# Substitutions in a nanobody against an Mrr domain protein

The target was a restriction endonuclease type IV Mrr domain-containing protein from Nostocales.

Target sequence, possibly a single domain: MMLVGQLRQYGFQAKTEVKFNGGYADIYTNWQGNTIIEIKKYLTRKTIYEAFGQLNLYSRGGDYKLVIAGFNPSDPNEQESSLRIASIVEQDGRVQVLFIDANSSY

Starting nanobody, numbered sequentially along the chain: EVQLVESGGGLVQAGGSLRLSCAASGSTVSTNRVGWYRQAPGKQRVVVASIYSIGLIFYSNSVKGRFTISRDNAKNTVYLQMNSLKPEDTAVYYCWLKDPSGRQYWGQGTQVTVSS

In silico complex, binder last:
Amino acid sequence: MMLVGQLRQYGFQAKTEVKFNGGYADIYTNWQGNTIIEIKKYLTRKTIYEAFGQLNLYSRGGDYKLVIAGFNPSDPNEQESSLRIASIVEQDGRVQVLFIDANSSY
Amino acid sequence: EVQLVESGGGLVQAGGSLRLSCAASGSTVSTNRVGWYRQAPGKQRVVVASIYSIGLIFYSNSVKGRFTISRDNAKNTVYLQMNSLKPEDTAVYYCWLKDPSGRQYWGQGTQVTVSS
Repeated sequence: MMLVGQLRQYGFQAKTEVKFNGGYADIYTNWQGNTIIEIKKYLTRKTIYEAFGQLNLYSRGGDYKLVIAGFNPSDPNEQESSLRIASIVEQDGRVQVLFIDANSSY
Repeated sequence: EVQLVESGGGLVQAGGSLRLSCAASGSTVSTNRVGWYRQAPGKQRVVVASIYSIGLIFYSNSVKGRFTISRDNAKNTVYLQMNSLKPEDTAVYYCWLKDPSGRQYWGQGTQVTVSS
């Protein structure tokens, strides 16, 4: 909801629950090109791994940018772990991890 | 050619403030993810704050409430206002830009030293 609104406010198209290989992507958008976004409630080591796997399945056979989005974890140790994993997955040049703060989307 | 030039670093007492600036050329701050990383001696470079091209802002939990990132699209410049500085904020601060193709660009870094 919030991310779709932000994308549209900045002039991008955004579709939700779009069918791809292996399931439904949460968002498909023209932000930064053809982009598939997977949303988790919170970005943890586990949820980043899960989203990365999902996006790789969804994007097979196409040329997509991949976004893993979710809320910032409140526990500082959890955030430190998730930031470390995010930097690793972002070494894939197609991948970006978007940490959403509940108070920053306005 | 993308270039990022930091300024504003220096020596400051704990509790003090500094404002870092990063002038970008060869790319635009409004259409890219831009931000600040820092690297303390012997440690890995870690993200401090960033702004996504759609205006969303990220802060690491260690700086939230003390640091403020902003951008001036007309000046093609990114800022980091650092308040309530602590000795553990001592690091080289790097301006960073990631374009939509996934390429990352780094400034040369500016030293921030917080004395107790």

Nothing was measured in a lab: every structure was predicted, and every outcome came from a computed score.

## Round 1: L56Y

L56Y, in CDR2, was far superior to the starting design by the score and became the running best. Leu56 had packed against the target's Gln6 and Leu98. Tyr56 kept both and also reached Leu3, Ile100 and Tyr106. Its ring probably covered more of this largely hydrophobic patch between helix and strand, outweighing small contact losses at the binder's Ile54 and Tyr59.

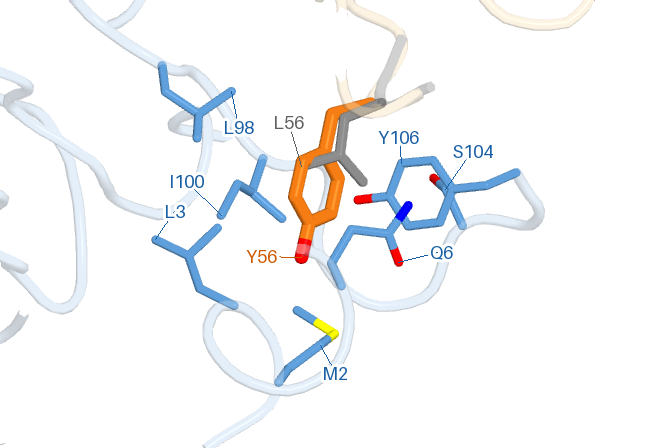
L56Y, with the old side chain in gray, the new one in orange and target residues, including Leu3, Gln6, Leu98, Ile100 and Tyr106, in blue. These views use one predicted model apiece and draw its polar contacts as dashes; the discussion ignores those that don't recur across predictions.

## Round 2: Y56W

Enlarging that ring with Y56W gave a design far inferior to the running best, so tyrosine stayed. Trp56 still touched the target's Gln6, Leu98 and Ile100, but exchanged Leu3 and Tyr106 for Met2. The bulkier indole may have fitted the patch poorly.

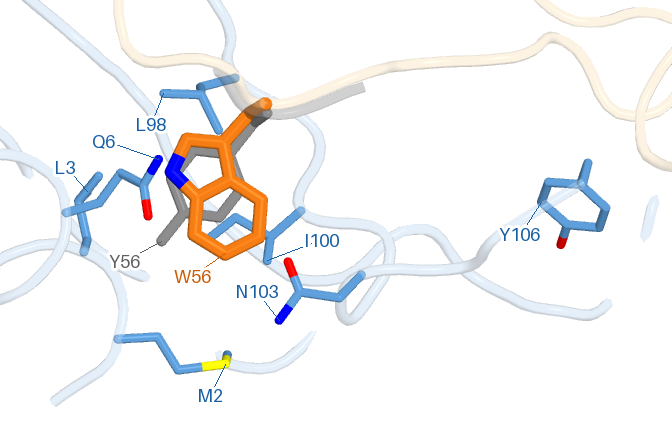
Y56W beside the target's Met2, Leu3, Gln6, Leu98, Ile100 and Tyr106.

## Round 3: F58L

The score rated F58L, also in CDR2, as superior, and it was carried forward. Phe58 had contacted the target's Asn72, Gln79, Leu83 and Phe99, whereas Leu58 kept only the hydrophobic last two. Nearby, the binder's Tyr59 gained a backbone hydrogen bond to Gln79, and its Asn61 met the target's Pro76. The binder's Lys98 traded a salt bridge with Glu90 for a hydrogen bond to the Val95 backbone. A smaller side chain may have let its neighbors settle against the target.

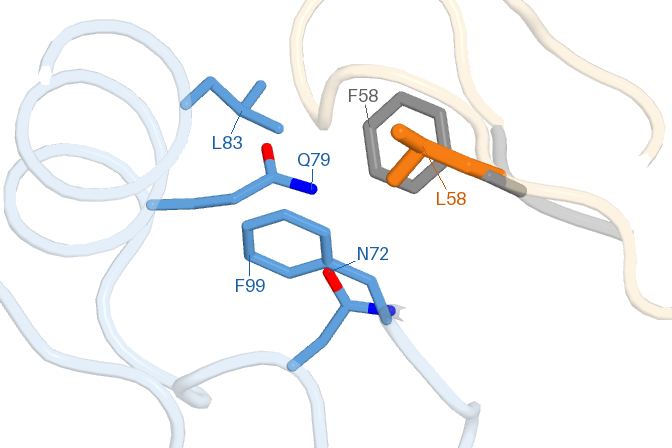
F58L with the target's Asn72, Gln79, Leu83 and Phe99.

## Round 4: K98R

K98R, in CDR3, proved superior by the score and joined L56Y/F58L in the running best. Lysine had hydrogen-bonded to the target's Val95 backbone. Arginine bonded to the backbones of both Gly93 and Val95 and lay against Gln96, which also gained a hydrogen bond from the binder's Arg33. With the charge unchanged, the benefit plausibly came from the guanidinium group, which can bridge several carbonyl oxygens.

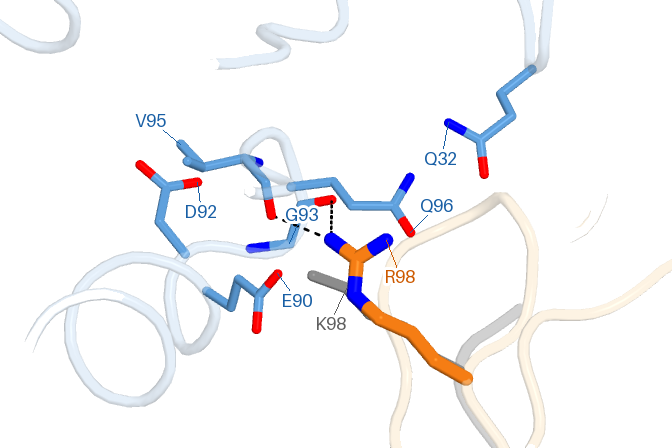
K98R near the target's Glu90, Gly93, Val95 and Gln96.

## Round 5: Y52L

With Y52L, in CDR2, the design was far inferior by the score, and the substitution was dropped. Tyr52 had rested on the target's Gln96, Val97 and Leu98 while hydrogen-bonding to the backbone of Val97 and Phe99. Leucine offered neither a ring nor a hydroxyl to this strand, and the variant could not be placed reliably.

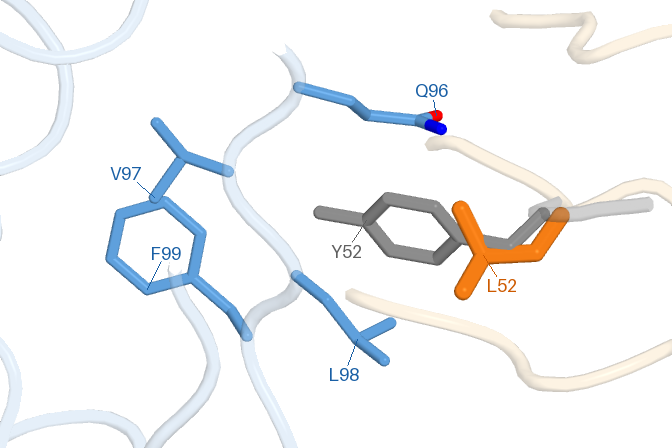
Y52L, laid onto the earlier design's pose, with target residues Gln96 to Phe99.

## Round 6: Y52W

Y52W was likewise far inferior to the running best and was discarded. The predicted complex was too uncertain for its contacts to be read. Tryptophan is aromatic, but its shape and differently placed donor probably could not reproduce tyrosine's bonds to the strand.

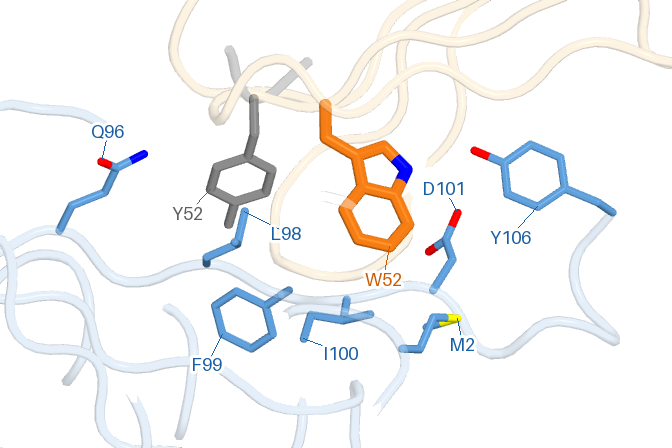
Y52W with the target's Gln96, Leu98, Phe99 and Ile100.

## Round 7: I54M

By the score, the CDR2 substitution I54M was far inferior, so isoleucine remained. Ile54 had nestled among the target's Leu7, Tyr10, Phe12 and Trp31. Met54 lost Phe12, added packing on Gln6, and shifted its backbone hydrogen bond from Gln6 to Tyr10. The binder's Arg33 and Arg98 also lost touch with Gln96. This aromatic pocket seemed to suit a compact, branched side chain better than a long, flexible one.

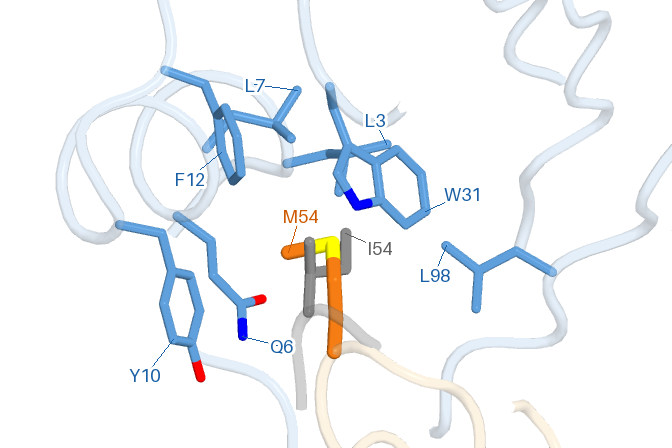
I54M among the target's Gln6, Leu7, Tyr10, Phe12 and Trp31.

## Round 8: S53R

Next door, S53R came out inferior by the score and was not kept. Ser53 had hydrogen-bonded to the target's Trp31. Arg53 bonded to that residue's backbone instead and touched Phe12, but CDR3 lost contacts with the target's Gln96 and Lys65. Accommodating the long side chain may have nudged that loop away.

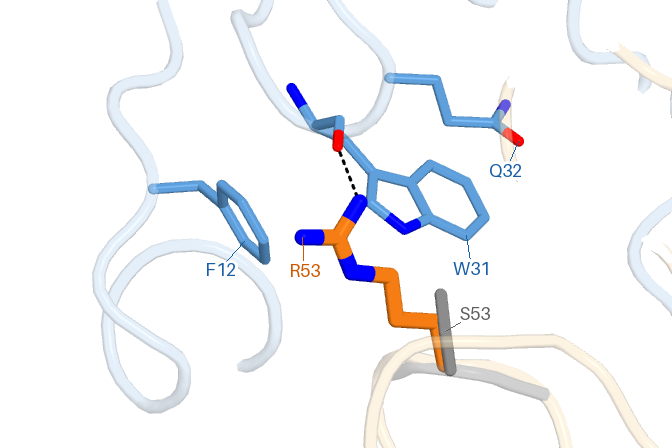
S53R with the target's Phe12, Trp31 and Gln32.

## Round 9: P100T

P100T, in CDR3, was about level with the running best, which stayed unchanged. Pro100 had leaned on the target's Gln32 and made a backbone hydrogen bond to Lys65. Threonine kept only the hydrogen bond, suggesting that the Gln32 contact contributed little.

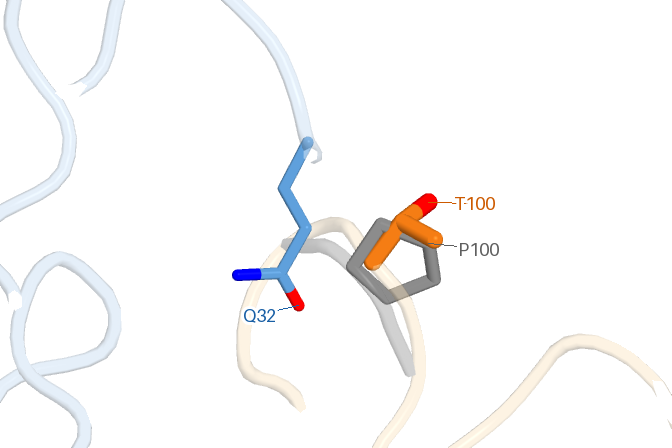
P100T beside the target's Gln32.

## Round 10: Y52D

Y52D yielded a far inferior design by the score and was rejected. No dependable binding arrangement emerged. Aspartate was probably too short to replace tyrosine's packing along the target strand, and its carboxylate could not donate a hydrogen bond to a backbone carbonyl.

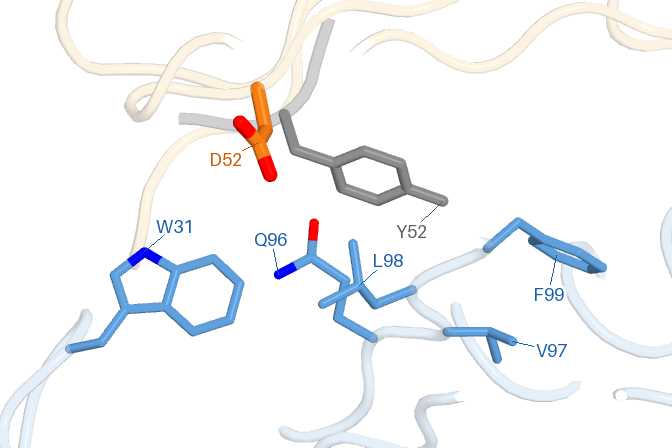
Y52D, laid onto the earlier design's pose, with the target's Trp31 and Gln96 to Phe99.

## Round 11: P100Q

The score barely distinguished P100Q from the running best, and proline was retained. Like threonine, glutamine gave up the target's Gln32 but preserved the bond to Lys65. That bond used the binder's backbone, which may explain why the side chain mattered so little.

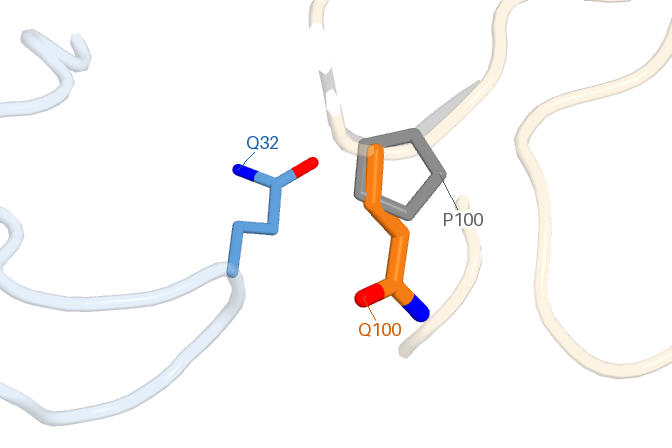
P100Q beside the target's Gln32.

## Round 12: Y52A

Y52A was far inferior by the score and went no further. In place of tyrosine's packing and hydrogen bonds, alanine only grazed the target's Leu98. The binder shifted, and CDR3 lost contacts with the target's Gly93, Gln96 and Lys65. Tyr52 thus appeared to help position the whole nanobody.

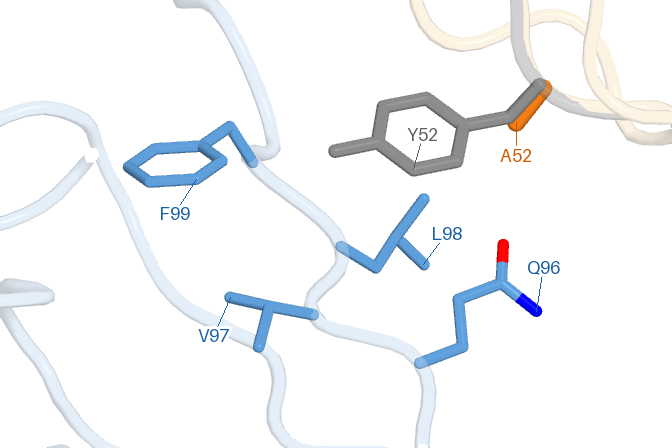
Y52A with target residues Gln96 to Phe99.

## Round 13: Y52I

Far inferior to the running best, Y52I was also set aside. As with leucine, the prediction did not settle on a trustworthy complex. Hydrophobic bulk alone apparently could not stand in for tyrosine on the target strand.

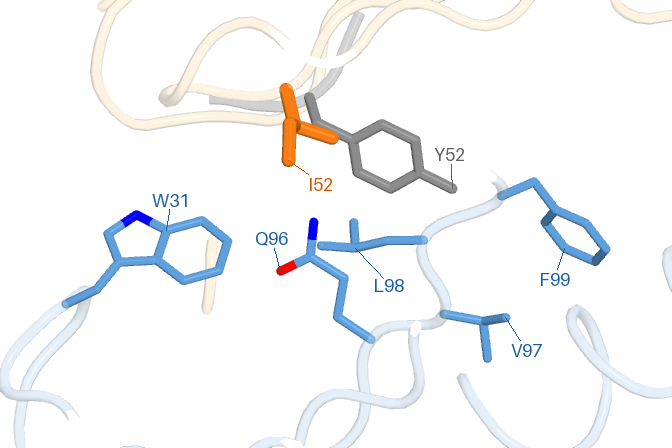
Y52I with the target's Trp31 and Gln96 to Phe99.

## Round 14: Y56L

The reversion Y56L was inferior by the score, so Tyr56 stayed. In the running best, tyrosine touched the target's Leu3, Gln6, Leu98 and Ile100; leucine reached only Gln6 and Leu98. The wider coverage seemed to matter even with Leu58 and Arg98 present in the binder.

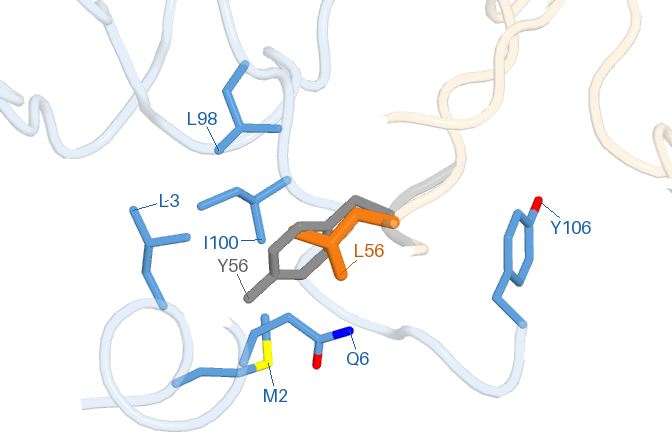
Y56L with the target's Leu3, Gln6, Leu98 and Ile100.

## Round 15: R33Y

R33Y, in CDR1, left the design far inferior by the score and was not adopted. Arg33 had formed a salt bridge with the target's Glu90 and a hydrogen bond with Gln96. Tyr33 merely packed against Gln96, which the binder's Tyr52 no longer touched. Losing the charge pair was a likely cause, and a new bond from the binder's Arg98 to the Glu90 backbone did not compensate.

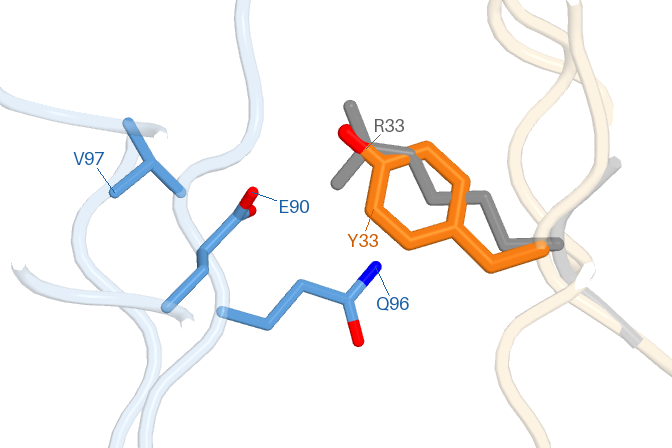
R33Y with the target's Glu90, Gln96 and Val97.

## Round 16: L58Y

The score placed L58Y as inferior to the running best, which kept leucine. Both side chains packed against the target's Leu83 and Phe99. With tyrosine, however, the binder's Tyr59 and Asn61 lost their backbone hydrogen bonds to Gln79, and its Arg33 lost the bond to Gln96. As with phenylalanine, a ring here may have crowded its neighbors.

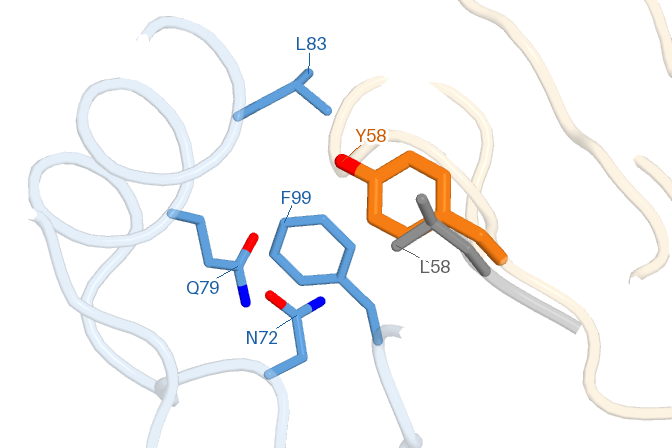
L58Y with the target's Asn72, Gln79, Leu83 and Phe99.

## Round 17: Y52F

Y52F was inferior by the score, though less so than the other substitutions at this position, and tyrosine stayed. Phe52 packed against the target's Trp31 and Leu98, but lost the Gln96 and Val97 contacts and both hydrogen bonds to the strand. CDR3 also lost its bonds to the target's Lys65. The ring apparently did part of the work, with the hydroxyl needed to anchor it.

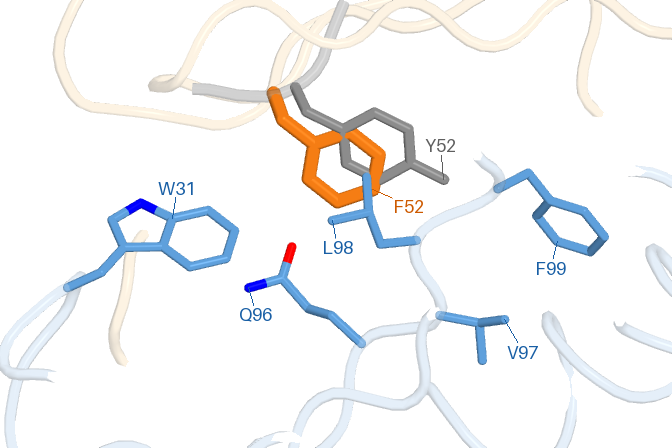
Y52F with the target's Trp31 and Gln96 to Phe99.

## The final design: L56Y/F58L/K98R

The best design overall carried L56Y/F58L/K98R. It was far superior to the start by the score, and its interface was predicted with confidence.

Final sequence: EVQLVESGGGLVQAGGSLRLSCAASGSTVSTNRVGWYRQAPGKQRVVVASIYSIGYILYSNSVKGRFTISRDNAKNTVYLQMNSLKPEDTAVYYCWLRDPSGRQYWGQGTQVTVSS

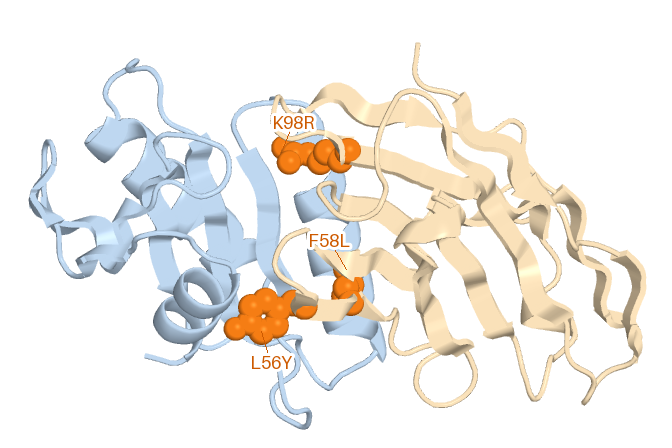
The final complex, with the target in pale blue, the binder in pale orange and the side chains that differ from the start as orange spheres.

## What the predictions favored against this target

The predictions favored an interface led by CDR2. Binder position 52 needed tyrosine, with a ring to pack on the target's Gln96 to Leu98 and a hydroxyl to bond to the strand backbone. Position 54 favored branched isoleucine in the pocket around Phe12 and Trp31, position 56 tyrosine spanning Leu3 to Ile100, and position 58 compact leucine against Leu83 and Phe99.

Arginine was preferred at two flanking binder positions: 33, pairing with the target's Glu90, and 98, bonding to the Gly93 and Val95 backbone. Position 100 tolerated proline, threonine or glutamine. The binder's Asn61 and Lys64 added framework contacts with the target's Gln79 and Asp101, but were never varied.

The predictions argued against replacing Tyr52, removing the charge at 33, or adding bulk or length with arginine at 53, methionine at 54, tryptophan at 56 or an aromatic ring at 58. They favored side chains that fitted their own site while leaving neighboring hydrogen bonds intact.